# Side-chain recognition between a minibinder and EthD

The target is EthD, an ethyl tert-butyl ether degradation protein from Sphingomonadaceae.

Target sequence: MLKIVVLMKKKAGMSRADFIDHYENVHSVLGRKYLGHLFLNYVRNYPQGPMLPGGAGESSTPYDCITEIWLRDEAALNEMRAIIARPDVSAVLKADEQLFQDKAESHFLIVEEHRDG

Starting binder, 84 residues: QYVLDSEIREFIIFQIRIVVRKLKKGKGKPKEVAEEVEKIDLKKLSDKELAEVRLKVFKAYAEIDPDFSEEALEAIEELIEFLQ

Backbone model:
């Protein structure tokens, strides 16, 4: 199993509510349309604040969503990359990202997962 | 040679309308582009015509959005080359 983590910052000037609405009702729908058959899990986590509120020097996270995607294996990851590279898919997904996320401050990460147990 | 399915056409139309709304809040050439595009019945356009209108509005948006990704414009342009 492979895990992708997306650290996503919303577009400047967009409210948190509008960002969530766009991701849940537009962008995630596009993602499931093209890639949903590869996803073992697809979760959008919208931070509500730090675990320890009120600490001096603590700031709210720079990210407005932390997305988790689980794939079966490296073959599924390679297929995901191939689908995203299709001109018809890339043109729609990348254009939609510009409407609700700050791409320069957002990161798509393949993670090495370490678990207890 | 690609043909856009109807659901993707609706997403593209939705994207154009969002960008037009953003451009109309501004001024100058980007606002003029939005006003021109607003007069077009997008649902009647061919796939290629629709993709070209989208490129036009996203180019105008890139001029006023300091965070706009050039990679996104390249993807938008590439689609036009694959349409009939």
């Amino acid at each position: 199993m492979l895990k992708i983590v997306v650290l996503m910052k919303k577009k400047a000037g967009m409210s948190r509510a509008d960002f969530i609405d766009h991701y849940e009702n537009v962008h995630s729908v596009l993602g499931r349309k093209y890639l949903g058959h590869l996803f073992l899990n697809y979760v959008r986590n919208y931070p509500q604040g730090p675990m320890l509120p009120g600490g001096a020097g603590e700031s709210s996270t720079p990210y407005d969503c932390i997305t988790e995607i689980w794939l079966r294996d490296e073959a599924a990851l390679n297929e995901m990359r191939a689908i995203i590279a299709r001109p018809d898919v890339s043109a729609v997904l990348k254009a939609d990202e510009q409407l609700f996320q700050d791409k320069a401050e957002s990161h798509f990460l393949i993670v090495e997962e370490h678990r207890d147990g | 040679q690609y043909v856009l399915d109807s659901e993707i056409r609706e997403f593209i139309i939705f994207q154009i309308r969002i960008v037009v709304r953003k451009l109309k809040k501004g001024k100058g050439k980007p606002k003029e582009v939005a006003e021109e595009v607003e007069k077009i019945d997008l649902k009647k356009l061919s796939d290629k015509e629709l993709a070209e209108v989208r490129l036009k509005v996203f180019k105008a948006y890139a001029e006023i959005d300091p965070d706009f990704s050039e990679e996104a414009l390249e993807a938008i342009e590439e689609l036009i080359e694959f349409l009939q």

The site comprises two helical stretches of the target, H22 to Y34 and P87 to L99, together with loop residues such as K11 and K103. The binder faces it with helices 1, 3 and 4 and nearby loops.

All structures and changes in binding described here come from computation, not measurement. Each variant is compared with the template, the best design up to that point.

## 1. F58Y

Think of F58Y as a predicted upgrade to binding. In the binder's helix 3, F58 rests against the target's A95 and L99. Tyrosine keeps the A95 contact, trades L99 for Q98 and forms a hydrogen bond to the A95 backbone. Nearby, binder D65 gains a hydrogen bond to target Q98, while binder D5 loses its salt bridge to target K33. The added hydroxyl may help, but with several contacts shifting, its share is uncertain. This variant becomes the template.

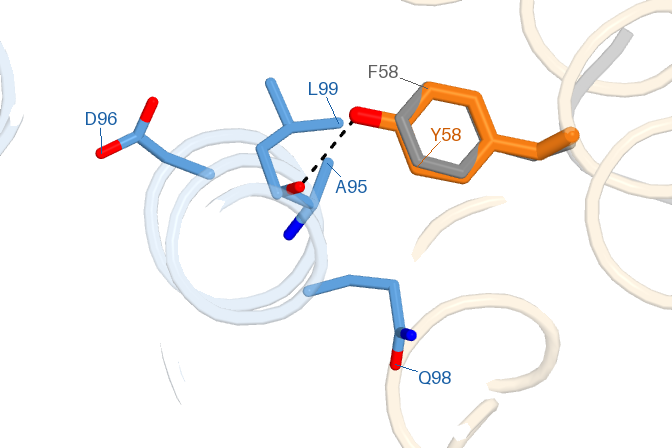
F58Y beside target A95, Q98 and L99, with the old side chain in gray, the new one in orange and target residues in blue. These views use one predicted model apiece and draw its polar contacts as dashes; only those that persist from model to model count as bonds in the text.

## 2. F11Y/Y58F

With F11Y/Y58F, the binder is expected to bind less tightly. F11, in helix 1, lies against the target's L30 and V92. Tyrosine also reaches target V26 and D96, forming a hydrogen bond with the latter, while position 58 gives up its backbone bond to target A95. Burying a hydroxyl near hydrophobic side chains may be costly, but this variant cannot separate the two replacements. Neither is kept.

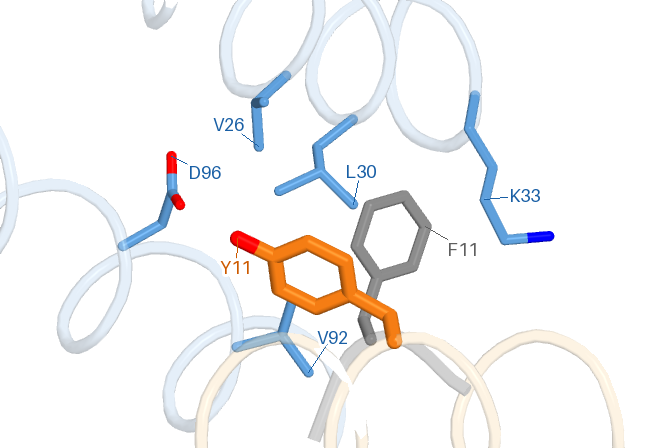
F11Y with target V26, L30, V92 and D96.

## 3. A75F

Predicted binding with A75F worsens sharply. A75, in helix 4, touches the target's K94, and phenylalanine extends the contact to S90 and A95. In helix 3, however, binder R54 and Y58 lose their packing on target A91 and Q98, respectively. The ring is probably too bulky for this spot and disturbs the fit of neighboring helices. Alanine stays.

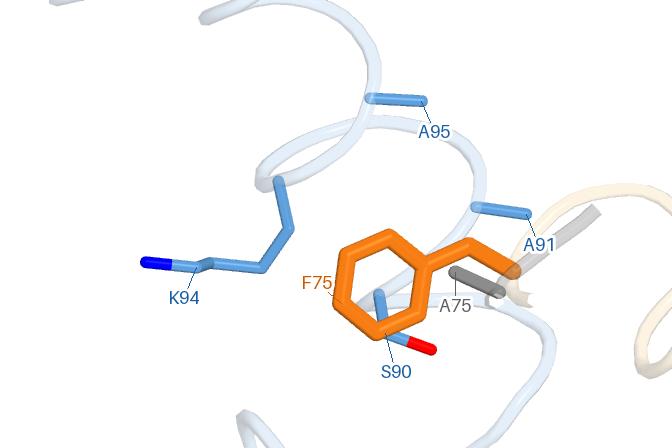
A75F with target S90, K94 and A95.

## 4. I8M

For I8M, the predicted call is enhanced binding. I8, in helix 1, sits among the target's Y34, D88 and V92. Methionine retains these partners and adds V89, while binder I76 comes to rest on target A95. A longer, unbranched side chain plausibly follows this largely hydrophobic surface better than isoleucine does. M8 joins Y58 in the template.

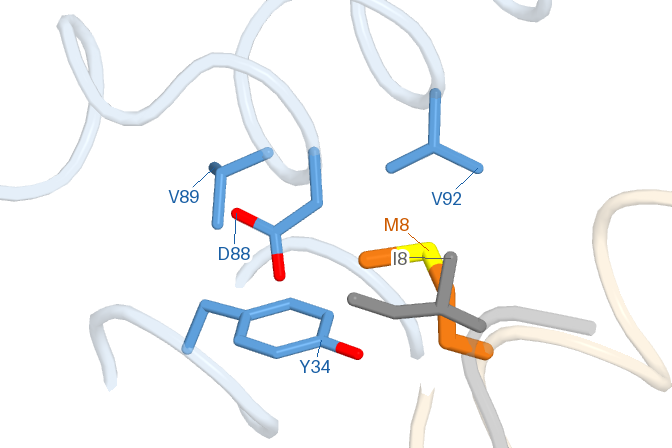
I8M with target Y34, D88, V89 and V92.

## 5. Y58F

With Y58F in place, predicted binding stays level. Phenylalanine gives up the hydrogen bond to the target's A95 backbone and shifts from Q98 back to L99. The bond is therefore dispensable once M8 is present, despite the earlier gain with tyrosine. This also casts suspicion on F11Y in variant 2, although that template was different. Y58 is retained.

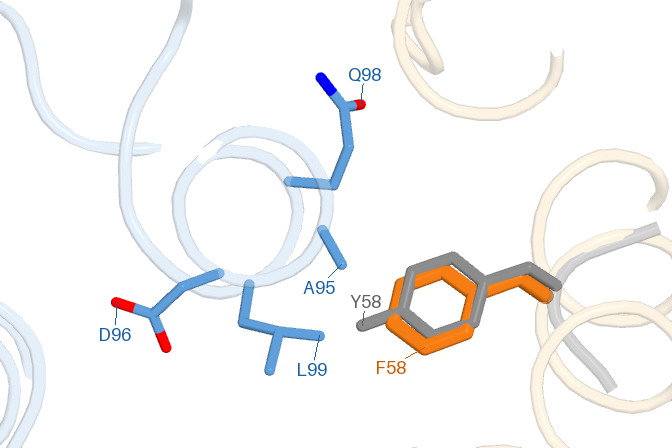
Y58F with target A95, Q98 and L99.

## 6. V19Y

Think of V19Y as a major downgrade to predicted binding. V19, in helix 1, only grazes the target's L99. The tyrosine variant yields no reliable model of the complex, so there are no new contacts to read. A large ring may not fit here, but that remains conjecture. The template keeps valine.

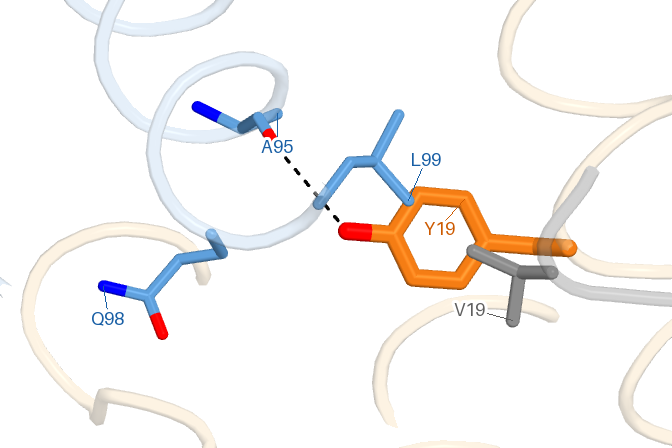
V19Y with target A95, Q98 and L99.

## 7. Y2M/S69D

With Y2M/S69D, the binder is expected to bind more tightly. Both positions lie in loops. Methionine at position 2 covers the target's P87 and D88, as tyrosine does. Aspartate at position 69 preserves the backbone hydrogen bond to target Q98 and lies against K103. A negative charge near that lysine could be favorable, although no salt bridge appears in this model. Neither replacement can be credited alone, and both enter the template.

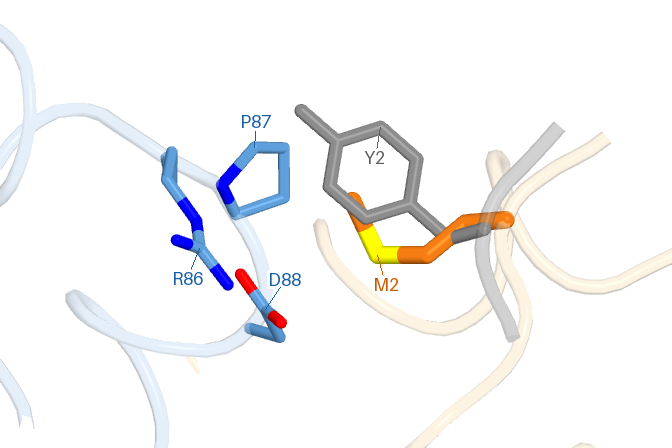
Y2M with target R86, P87 and D88.

## 8. I18K

Predicted binding with I18K holds. Either side chain at this helix 1 position leans on the target's L99, and the variant adds a contact between binder F14 and target H22. The hydrocarbon stem of lysine can presumably stand in for isoleucine while its charge stays in water. The template keeps I18.

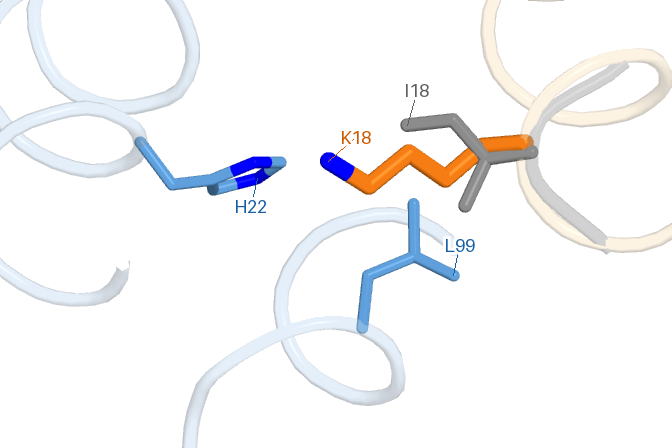
I18K with target H22 and L99.

## 9. Y61L

For Y61L, the prediction is essentially unchanged binding. Y61, in helix 3, rests on the target's Q98, which leucine scarcely reaches. Meanwhile binder Y58 picks up target L99. Either the ring contributes little or this neighboring contact compensates for its loss. Y61 remains.

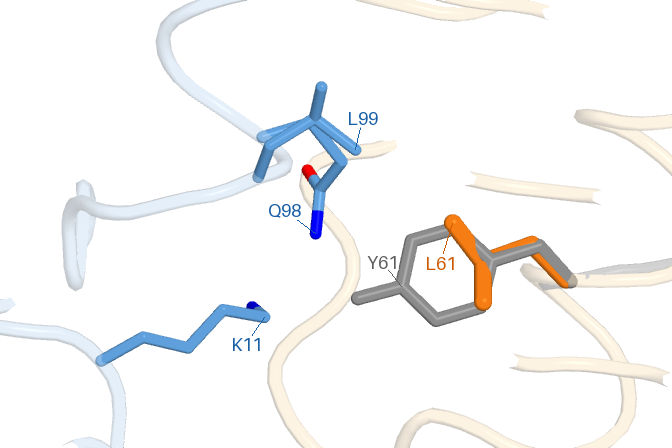
Y61L with target K11, Q98 and L99.

## 10. A72D

With A72D in place, modelled binding stays about level. A72, in helix 4, touches the target's K94. Aspartate adds a hydrogen bond to target Q98 and a salt bridge to K103, while binder Y61 loses contact with Q98. Polar groups must shed water to pair, and that cost may cancel the benefit. The replacement is not adopted.

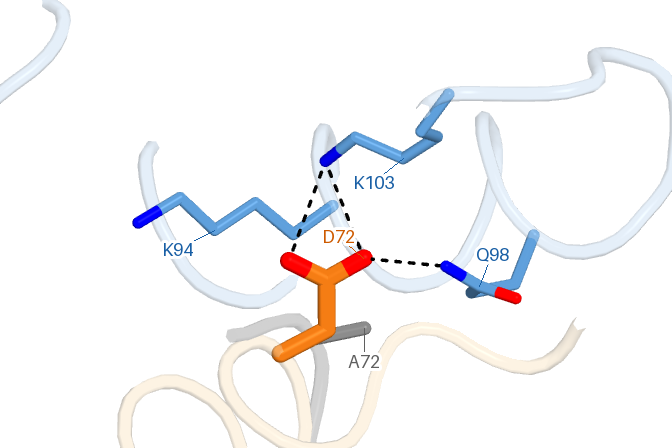
A72D with target K94, Q98 and K103.

## 11. A72V

Think of A72V as neutral for predicted binding. Valine extends the contact from the target's K94 to A95 and Q98, and binder D69 forms a salt bridge with target K103. Binder A75 gains target A91, but its neighbor I76 loses A95. Packing seems to be redistributed along helix 4 without net benefit, and the template keeps alanine.

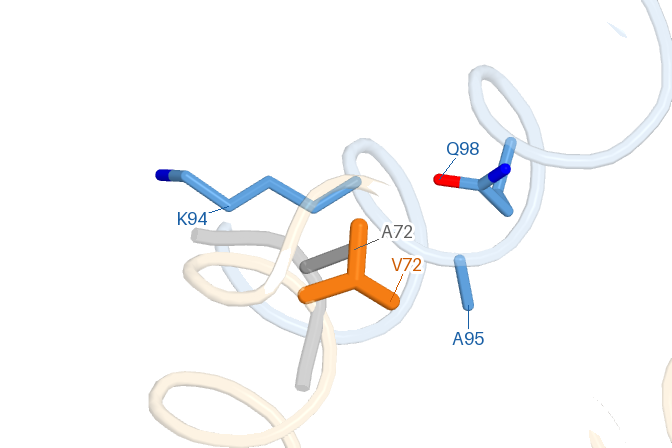
A72V with target K94, A95 and Q98.

## 12. Q15L

With Q15L, the binder is expected to bind far less tightly. Q15, in helix 1, makes a hydrogen bond to the backbone of the target's V92 and rests on A95. Leucine loses both interactions and lies against target D96 instead. Binder R54 gains a hydrogen bond to the target's A91 backbone, but this does not rescue the variant. The likely problem is a nonpolar group placed where the target's backbone needs a polar partner. Q15 stays.

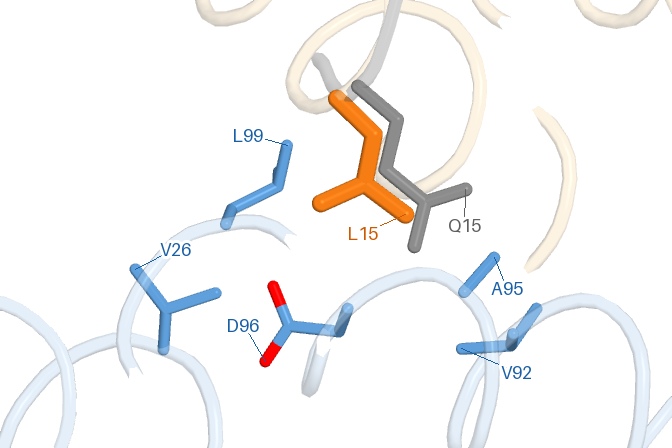
Q15L with target V92, A95, D96 and L99.

## 13. Q15I

Predicted binding with Q15I worsens greatly. No dependable arrangement of the two proteins emerges, so contacts cannot explain the result. Like leucine, isoleucine lacks the amide with which glutamine engages the target's V92 backbone, and its branching near the main chain may further hinder the fit. The template is unchanged.

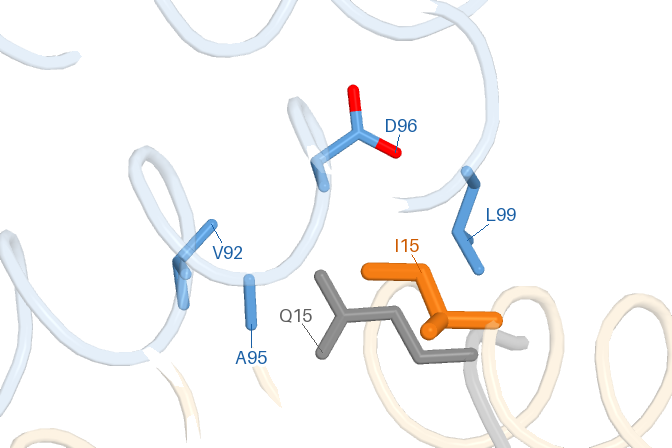
Q15I with target V92, A95, D96 and L99.

## 14. E71Q

For E71Q, the computed result is no real change in binding. In the starting design, this helix 4 glutamate forms a salt bridge with the target's K94. In the present template it merely brushes that lysine, as does glutamine, so removing the charge probably sacrifices little. E71 is kept.

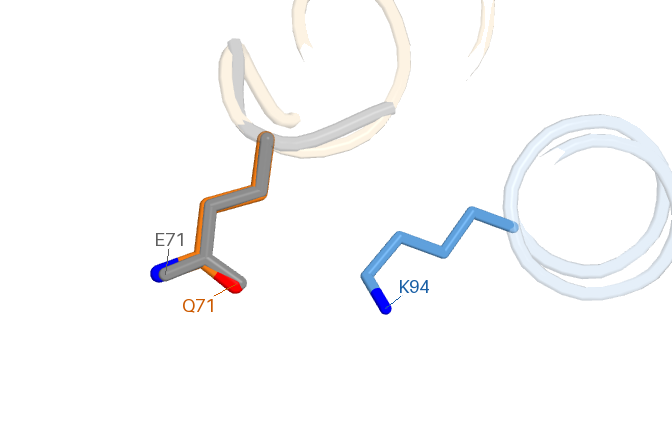
E71Q with target K94.

## 15. Q1S/A72V

With Q1S/A72V in place, predicted binding remains level. Neither glutamine nor serine at the binder's N-terminus has a lasting contact with the target. V72 again spreads over target K94, A95 and Q98, with binder I76 losing A95. Since A72V alone is neutral on this template, Q1S appears to matter little. Neither is carried forward.

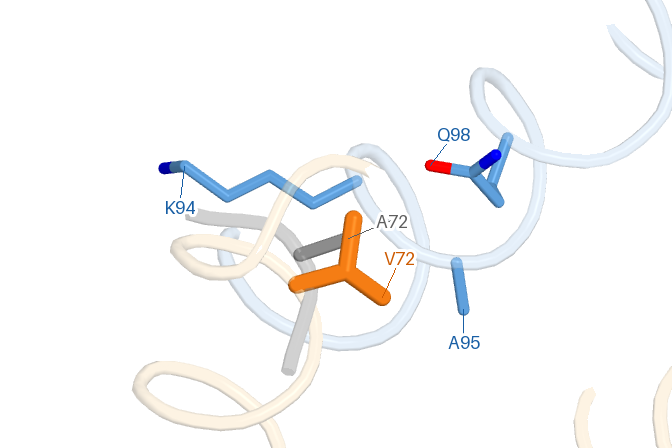
A72V with target K94, A95 and Q98.

## 16. Q15F

Think of Q15F as a severe downgrade to predicted binding. Phenylalanine reaches the target's L30, V92, D96 and L99, but forfeits the hydrogen bond to the V92 backbone. Binder M8 also loses target V89. The hydrophobic replacements tried at position 15 differ in shape yet all fare badly, which suggests that broader packing cannot substitute for the amide. Glutamine is retained.

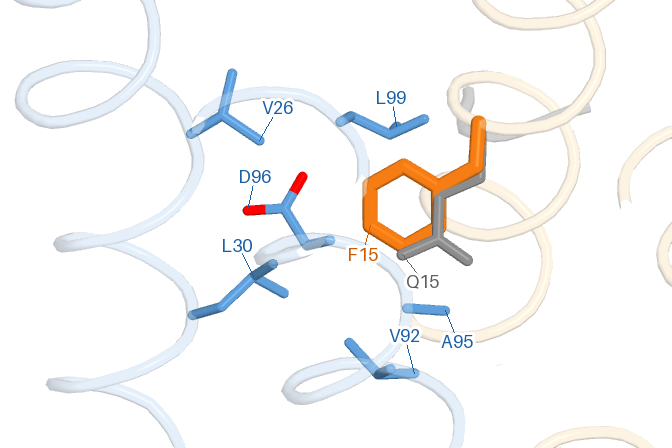
Q15F with target L30, V92, D96 and L99.

## 17. F11T/Y61F

With F11T/Y61F, the binder is expected to bind about as tightly. Threonine keeps the contact of F11 with the target's L30 and also touches V92, while binder M8 loses target V89. F61 rests on target Q98 just as tyrosine does. Neither the ring at 11 nor the hydroxyl at 61 seems essential, although opposing effects could be hidden in the pair. The template stands.

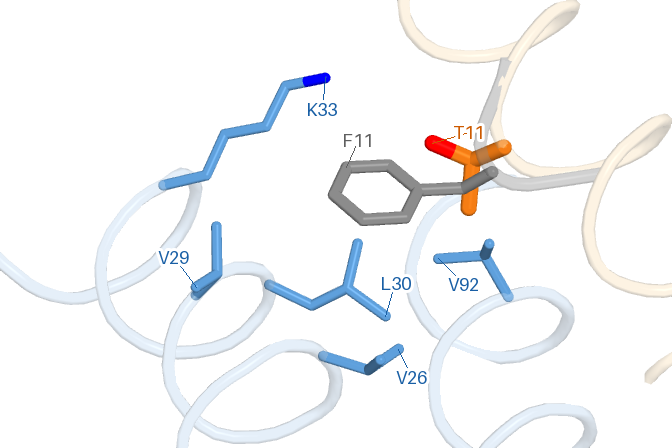
F11T with target V26, L30 and V92.

## The resulting design

The best design overall is variant 7, which carries Y2M/I8M/F58Y/S69D. It is predicted to bind far better than the starting design, and its interface is modelled with confidence.

Final sequence: QMVLDSEMREFIIFQIRIVVRKLKKGKGKPKEVAEEVEKIDLKKLSDKELAEVRLKVYKAYAEIDPDFDEEALEAIEELIEFLQ

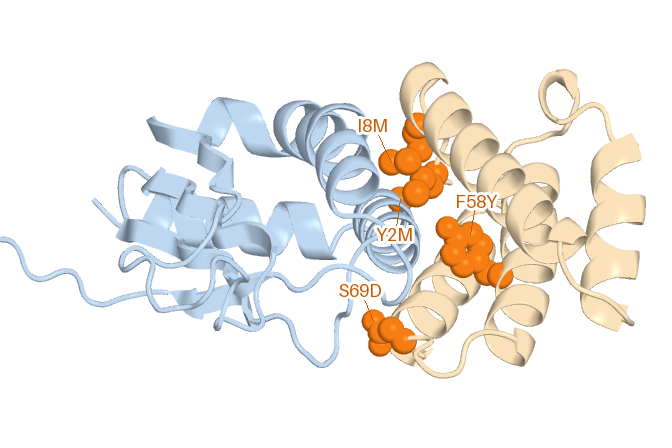
The whole final complex, with the target in pale blue, the binder in pale orange and side chains that differ from the start as orange spheres.

## What EthD asks of a binder

In helix 1, the predictions favor glutamine at position 15, bonded to the target's V92 backbone, and a flexible hydrophobic methionine at 8, against target Y34, V89 and V92. In helix 3, they favor an aromatic ring at 58 over target A95, with tyrosine ahead of phenylalanine in one background and level in another. The loop residues M2, on target P87, and D69, beside target Q98 and K103, are favored as a pair. Binder E7 and D65 supply salt bridges to target K33 and K11, though their importance is untested.

Binder positions 18, 61, 71 and 72 tolerate the replacements tried, without predicted gain. The predictions argue against hydrophobic residues at 15, against large rings in place of V19 or A75 and, more tentatively, against tyrosine at 11. On this surface, added contacts seem to help only when the existing fit is preserved.